Interviewer: The target is a bacterial protein containing the C-terminal domain of translation elongation factor EF-Tu/EF1A, and the binder is a small helical protein.
Target sequence: MLHVTARIKLFKTEAGGRTSFVRSGYRPNLRFGDLYTEGALTFPDRQQMYPGAEGEVCVTLVHPEYVREHLVVSAHFDLMEGARKVGEGTLLAVPAALQKTEAASGAPVTADVL
Starting binder sequence: MIDIEKALLKLNPKKILKAIKLAIKELKKFYKEGKISKKQYIFLYHNLKSKKEQAKDSIKYGREFDKEELINFFEFIYNNKNYKDLLEKVFKKL

Structure prediction before any mutation:
């Protein structure tokens, strides 16, 4: 399980986005290139996020290994519900624990994770 | 031919949970019978498990269930030739 920070935009409904708002716990598929993984979204600054809105979110990746090569700052991803793209986002922060999971165990220090 | 949106919109929360549970059951059969790849199985299983937990929480805590996302996901399944029959079996048993 991995927590990252991203900025996302939900498309307006008339632009093909959702018709209803989402709240923390929303679990779309995140598409990085051709790779998919589920991400649960937590909204630190709002209770509801409406179609057309943009903002920062905490993303909880249950299976980060499916998109490991994409988990870098500035990586772009799509918000998917089945085949429907309902938004998009960009990673803002990726914790050093990701590098530690890929390389070895131990405390999250740059030398330790590589 | 199933209209996924109409079929799901008329279901109460307990029937939604039943539909997801049946979908997981049929998915395991499809995988065991070699009808889908391991990559397809893992993707579908994790998504259905996530929606199953959301449906269980909706029932337990009286929380609103996101039918819009479920409809879009079931339509994705139904429009794929490799596992279209999965949902036909689900709705037949529902």
């Amino acid at each position: 399980m991995l927590h990252v920070t991203a900025r996302i935009k939900l498309f307006k409904t008339e632009a093909g986005g959702r018709t209803s708002f989402v709240r923390s716990g929303y679990r779309p598929n995140l598409r990085f290139g051709d790779l998919y993984t589920e991400g649960a979204l937590t909204f630190p600054d709002r209770q509801q996020m409406y179609p057309g809105a943009e903002g920062e979110v905490c993303v909880t990746l249950v299976h980060p290994e499916y998109v490991r090569e994409h988990l870098v700052v500035s990586a772009h991803f799509d918000l998917m519900e089945g085949a429907r793209k309902v938004g998009e986002g960009t990673l803002l922060a990726v914790p050093a624990a990701l590098q530690k999971t890929e390389a070895a165990s131990g405390a999250p220090v740059t030398a330790d994770v590589l | 031919m199933i209209d996924i949106e109409k079929a799901l919109l008329k279901l109460n929360p307990k029937k939604i949970l039943k539909a997801i549970k049946l979908a997981i059951k049929e998915l395991k059969k499809f995988y065991k019978e070699g009808k889908i790849s391991k990559k397809q199985y893992i993707f579908l299983y994790h998504n259905l498990k996530s929606k199953k937990e959301q449906a269980k929480d909706s029932i337990k805590y009286g929380r609103e269930f996101d039918k819009e996302e479920l409809i879009n996901f079931f339509e994705f399944i139904y429009n794929n030739k490799n596992y279209k029959d999965l949902l036909e079996k689900v709705f037949k048993k529902l």
Everything said here about structure or binding is a computer prediction; none of it is a laboratory measurement. The starting design is the first reference. What happens with F43H and N72K together?

Designer: That candidate is predicted to bind far worse, so the reference stays as it is. Both residues are the binder's: F43 on helix 3 lies against the target's Y36, and N72 on helix 4 hydrogen-bonds to the target's E81. With H43 and K72 in place, the model no longer settles on a clear placement for the binder. Histidine is smaller and more polar than phenylalanine, which may weaken the contact with Y36. The two replacements arrive together, though, so neither can be blamed alone.

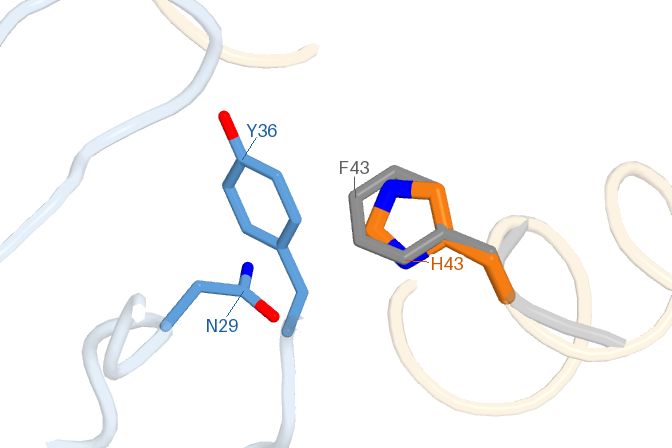
F43H in orange over the original F43 in gray, laid onto the earlier design's pose, with the target's N29 and Y36 in blue. Only one of the repeated predictions is pictured each time, with dashes for its possible hydrogen bonds; the description keeps to bonds found in a majority of the models.

Interviewer: Next is a single replacement on helix 3, H46F. How does it fare?

Designer: It is expected to be a weaker binder, and H46 stays. In the reference, the binder's H46 hydrogen-bonds to the target's Y66, a helix residue, and also rests against it. F46 only grazes Y66 and its neighbors E38 and H63. Phenylalanine has no polar group in its side chain, so it cannot replace the lost hydrogen bond, which probably contributes to the drop.

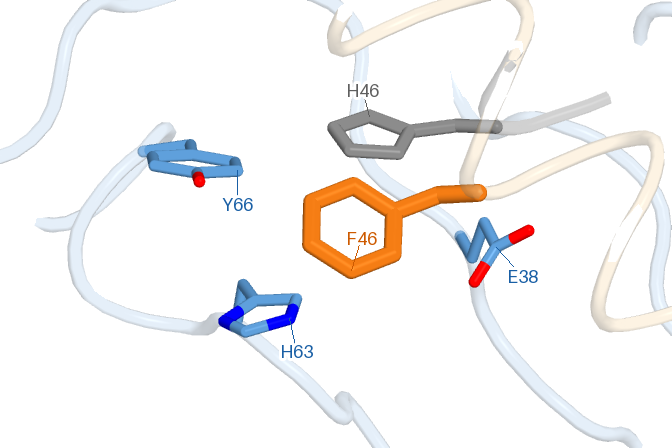
H46F on the binder, with the target's E38, H63 and Y66.

Interviewer: What about E5K, on helix 1?

Designer: Predicted affinity is about the same, and the replacement is not carried forward. Neither E5 nor K5 has a lasting contact with the target, so even a full reversal of charge has little to act on. The binder's H46 does lose its hydrogen bond to the target's Y66 in this model, but the overall prediction hardly moves.

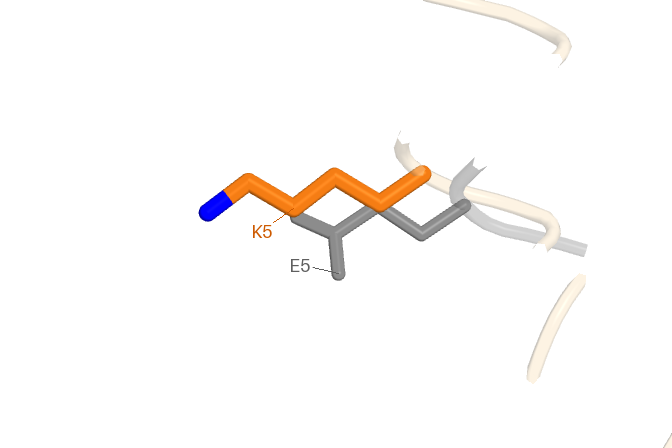
E5K on the binder's helix 1, with no target residue close enough to be drawn.

Interviewer: Back to position 46, this time with H46R. Where does it land?

Designer: It comes out ahead in the prediction, and R46 joins the reference. H46 both hydrogen-bonds to the target's Y66 and lies against it; R46 is modelled only lying against it. Counting contacts would therefore not forecast the gain. One plausible reason is that arginine's long side chain ends in a broad, flat, charged group that can cover an aromatic ring well.

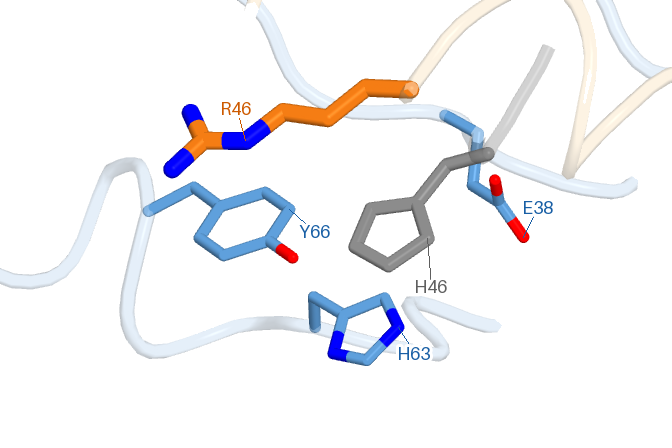
H46R on the binder, with the target's E38, H63 and Y66.

Interviewer: Now two lysines on helix 4: E69K with N72K. What does the prediction say?

Designer: This candidate is predicted to bind far worse, so E69 and N72 remain. In the reference, E69 rests against the target's E81, while N72 hydrogen-bonds to both E81 and R84. Once both are lysine, no clear binding pose emerges. Lysine's charge should suit E81, but at position 72 it also sits near the positive R84, which may be part of the trouble. The pair cannot be separated.

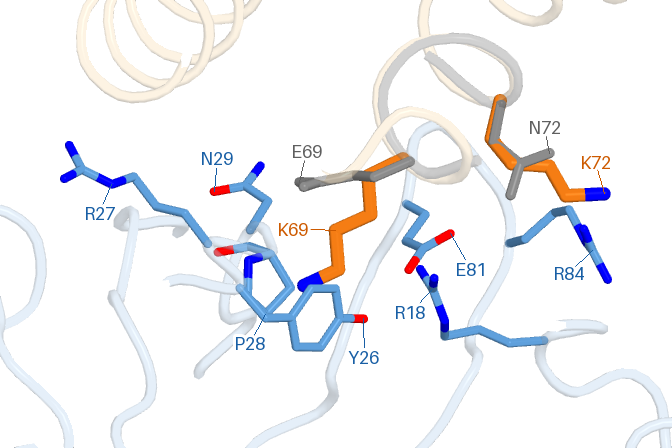
E69K and N72K laid onto the earlier design's pose, with the target's R18, Y26, R27, P28, N29, E81 and R84.

Interviewer: Does R46K, which keeps the positive charge at position 46, change anything?

Designer: Yes, a great deal: predicted affinity is far lower, and R46 stays. K46 still lies against the target's Y66 and reaches H63 as well, so the local contacts don't account for the size of the drop. Elsewhere, the binder's S50 leaves the target's E38 and its E64 loses a salt bridge with R23. What can be said is that positive charge alone does not stand in for arginine here.

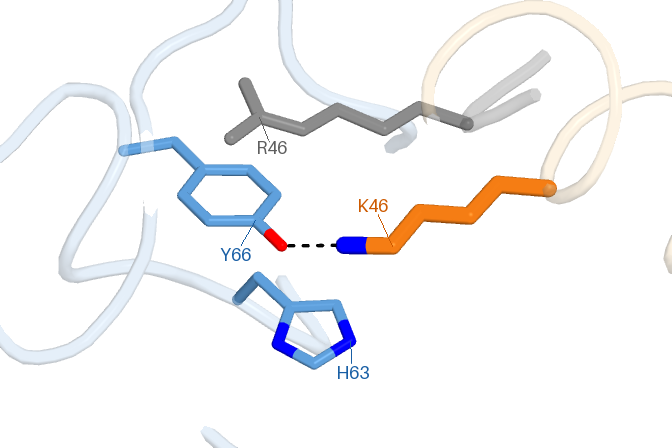
R46K on the binder, with the target's H63 and Y66.

Interviewer: Then Y83L, in the loop after helix 4. What is the result?

Designer: The prediction is essentially level with the reference, so Y83 stays for now. Neither the tyrosine nor the leucine holds a lasting contact with the target. A new hydrogen bond between the binder's S50 and the target's R27 appears, without a visible effect on the outcome. Position 83 looks tolerant, probably because it lies outside the main contact surface.

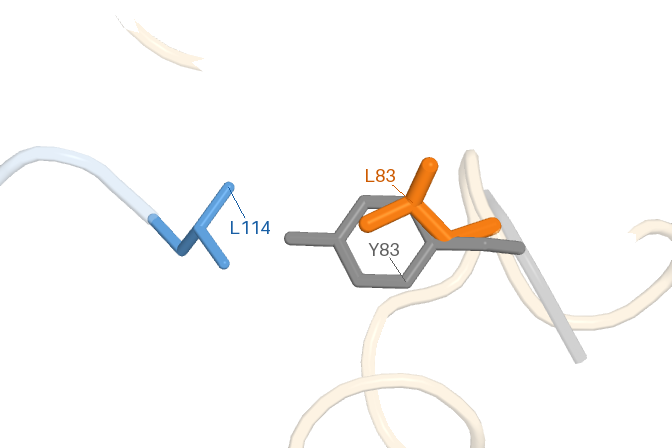
Y83L on the binder, near the target's L114.

Interviewer: What if R46Y is combined with E64D?

Designer: The candidate falls far behind in the prediction, and neither replacement is kept. Y46 gives up the target's Y66 and rests against H63 instead. At position 64, in the loop before helix 4, glutamate forms a salt bridge with the target's R23, while aspartate makes no lasting contact. Aspartate has the same charge but a shorter side chain, so it may simply fall short. Which replacement costs more is not known.

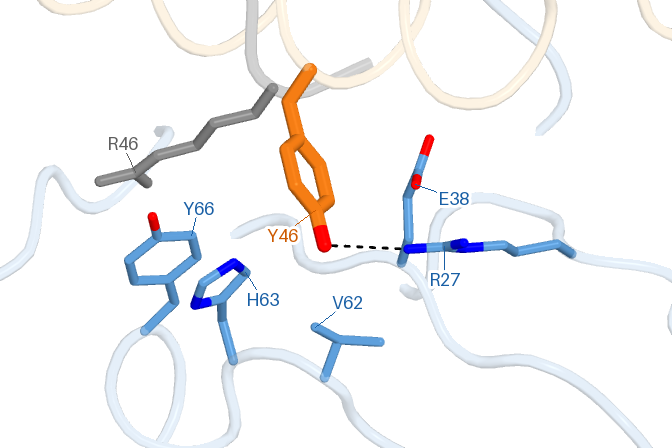
R46Y on the binder, with the target's R27, E38, V62, H63 and Y66.

Interviewer: Three replacements come next: S50E, D57S and E68R. How do they do?

Designer: Together they are expected to make a far weaker binder, and the reference is unchanged. S50 hydrogen-bonds to the target's E38, D57 forms a salt bridge with R27, and E68 forms one with R18 while hydrogen-bonding to T19 and S20. In the candidate, the model finds no clear pose. E68R puts a positive side chain where the target offers the positive R18, so repulsion is a likely contributor, though the three changes are not tested apart.

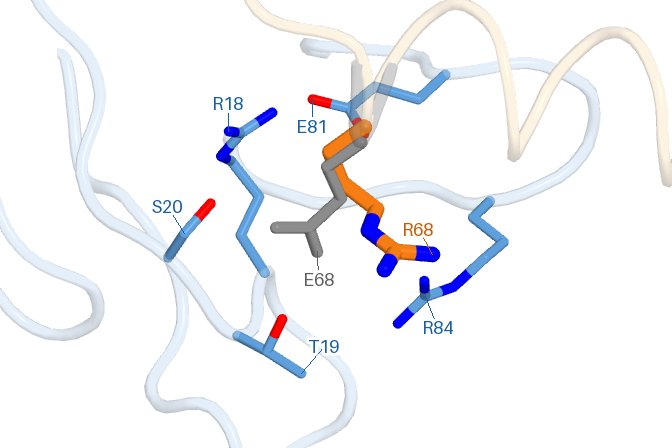
E68R laid onto the earlier design's pose, with the target's R18, T19, S20, E81 and R84.

Interviewer: And Y41A with E69L?

Designer: This one is predicted to bind better, and both replacements enter the reference. Y41, on helix 3, has no lasting contact with the target, and neither does A41. At position 69, glutamate and leucine both rest against the target's E81. Leucine removes a negative charge from beside that negative residue, which may ease some repulsion. Still, the gain belongs to the pair, since neither half is tested alone.

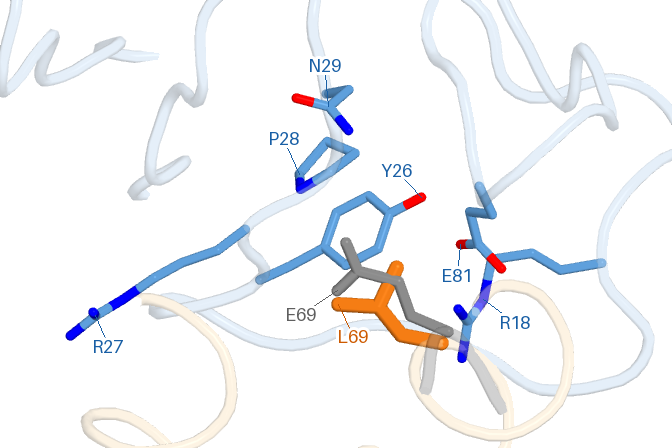
E69L on the binder, with the target's R18, Y26, R27, P28, N29 and E81.

Interviewer: The next candidate carries E75K, F76A and Y83L. Does it hold up?

Designer: It comes out ahead in the prediction, and all three replacements are carried forward. F76, on helix 4, lies against the target's G82, A83 and L114; the much smaller A76 keeps G82 and L114. Positions 75 and 83 have no lasting target contact before or after. Meanwhile, on helix 3, the binder's K39 gains a hydrogen bond to the target's T110, and Q40 gains one to the backbone of V113. Less bulk at 76 may let the two proteins fit together more favorably, but the credit is shared among three changes.

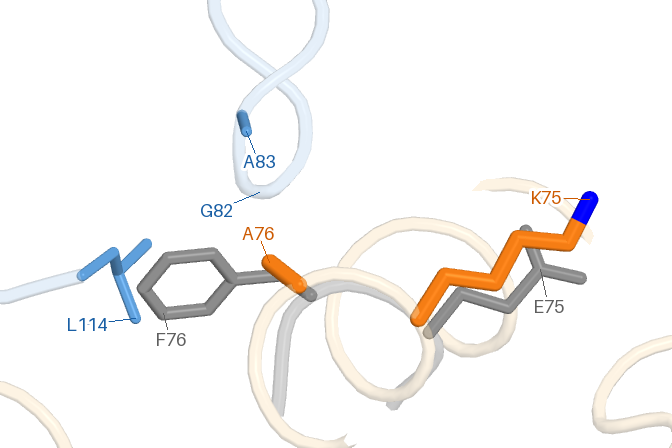
F76A and E75K on the binder, with the target's G82, A83 and L114.

Interviewer: Now F43L together with A76Y. What follows?

Designer: Predicted affinity is far lower, so F43 and A76 stay. In the current reference, F43 touches four target residues: Y36, V109, V113 and L114. L43 keeps only V109. Y76 does regain A83 alongside G82 and L114, but Q40 loses its hydrogen bond to the backbone of V113. Leucine is greasy but smaller than phenylalanine and not aromatic, so it may not fill the same space. The share owed to Y76 remains open.

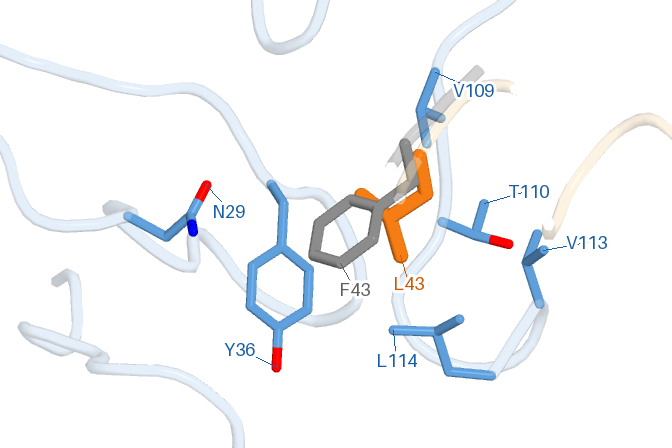
F43L on the binder, with the target's N29, Y36, V109, T110, V113 and L114.

Interviewer: What does F43R with R46H do?

Designer: It is expected to be a weaker binder, though the drop is plain rather than large, and the reference holds. R43 merely brushes the target's Y36, D112 and L114. H46 hydrogen-bonds to both H63 and Y66, but the bond that R46 makes to the backbone of A107 is gone. The binder's K39 and Q40 also lose their hydrogen bonds to T110 and V113. A charged side chain is a poor match for the greasy V109, V113 and L114, a likely part of the loss.

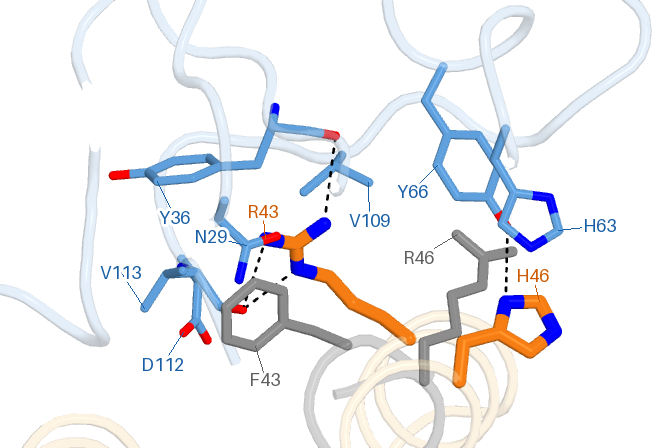
F43R and R46H on the binder, with the target's N29, Y36, H63, Y66, V109, D112 and V113.

Interviewer: Then three on helix 4: E68Y, L69A and F73W.

Designer: That candidate is predicted to bind far worse, and none of the three is kept. Y68 only skims the target's R18 and E81, giving up E68's salt bridge with R18 and its hydrogen bonds to T19 and S20. A69 still touches E81, and W73 makes firmer contact with G82 and L114 than F73 does. That extra contact evidently doesn't rescue the design. Tyrosine has no negative charge to offer R18, which probably matters, but the three effects cannot be untangled.

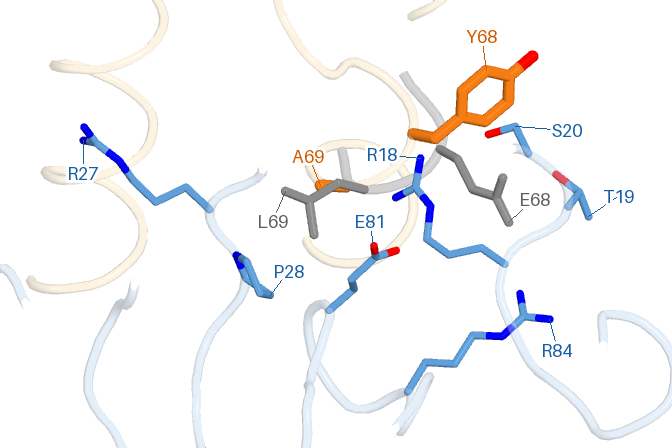
E68Y and L69A on the binder, with the target's R18, T19, S20, R27, P28, E81 and R84.

Interviewer: How about F43R paired with A76Y?

Designer: It falls far behind in the prediction, leaving the reference in place. R43 keeps the target's Y36 and even hydrogen-bonds to it, but loses V109, V113 and L114. Y76 touches G82 and A83 but no longer L114, and the hydrogen bonds from K39 and Q40 disappear. Again, a charged group seems ill-suited to the greasy patch, though Y76 may share the blame.

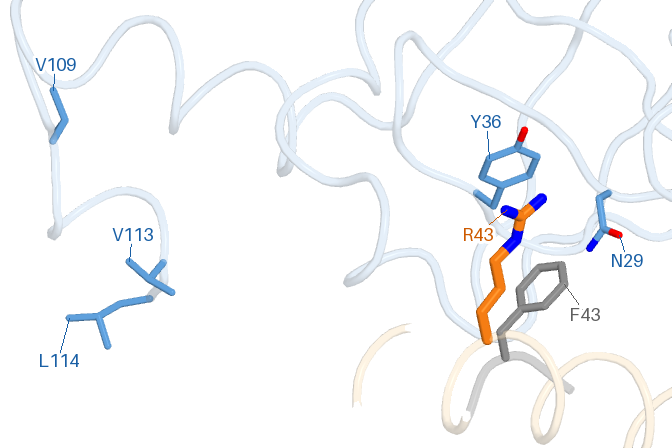
F43R on the binder, with the target's N29, Y36, V109, V113 and L114.

Interviewer: And S50D with F73L?

Designer: Predicted affinity drops sharply, and the reference keeps S50 and F73. S50 hydrogen-bonds to the target's R27 and E38. D50 gains a salt bridge with R27 but loses its contact with E38, perhaps because two negative charges repel. L73 grazes G82 much as F73 does, so its contacts explain little. The new salt bridge does not pay for whatever else is lost.

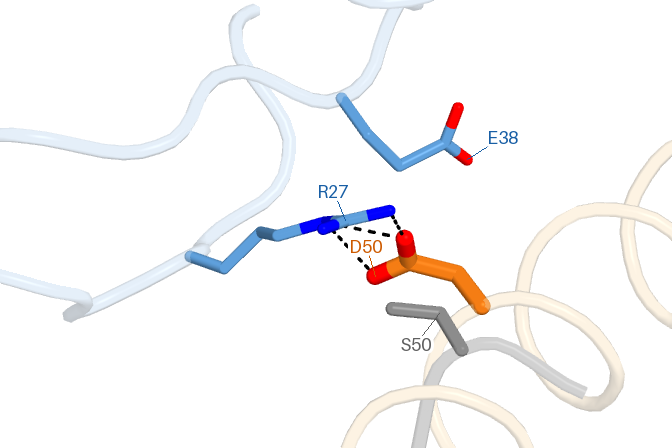
S50D on the binder, with the target's R27 and E38.

Interviewer: Which design stands best overall?

Designer: The candidate that brings in E75K, F76A and Y83L, on top of H46R, Y41A and E69L. It is predicted to bind far better than the starting design.
Best design sequence: MIDIEKALLKLNPKKILKAIKLAIKELKKFYKEGKISKKQAIFLYRNLKSKKEQAKDSIKYGREFDKELLINFFKAIYNNKNLKDLLEKVFKKL

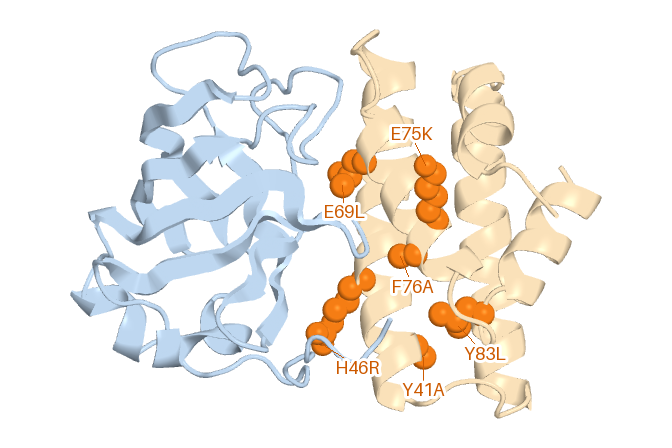
The whole complex, target in pale blue and binder in pale orange, with orange spheres marking the side chains at positions 41, 46, 69, 75, 76 and 83 that differ from the start.

Interviewer: So what does this target want from a binder?

Designer: The predictions favor two helices, 3 and 4, sharing the work. On helix 3, position 43 favors a large aromatic side chain against the target's Y36, V109, V113 and L114. Histidine, leucine and arginine all fall behind there, though always alongside another replacement. Position 46 has the clearest evidence: arginine beats histidine, and phenylalanine and lysine each lose when tested alone. Arginine's contacts with Y66 seem worth protecting.

Position 50 favors a small, neutral, polar side chain between the target's R27 and E38; both acidic versions do far worse, in combinations. K39 and Q40 add hydrogen bonds near T110 and V113, but no replacement tests them directly.

On helix 4, position 68 favors glutamate, which pairs with the target's R18 and reaches T19 and S20. Position 72 favors asparagine, neutral and polar between E81 and R84; lysine there appears only in candidates that fail badly in the prediction. Leucine at 69 and alanine at 76 belong to improved combinations, so they are reasonable choices, not proven causes.

What to avoid is positive charge facing R18, a charged side chain against the greasy patch around V113 and L114, and extra negative charge beside E38. Positions that don't touch the target, such as 5 and 83, change little when replaced alone. And a new contact is no guarantee: several candidates gain one and are still predicted to bind worse.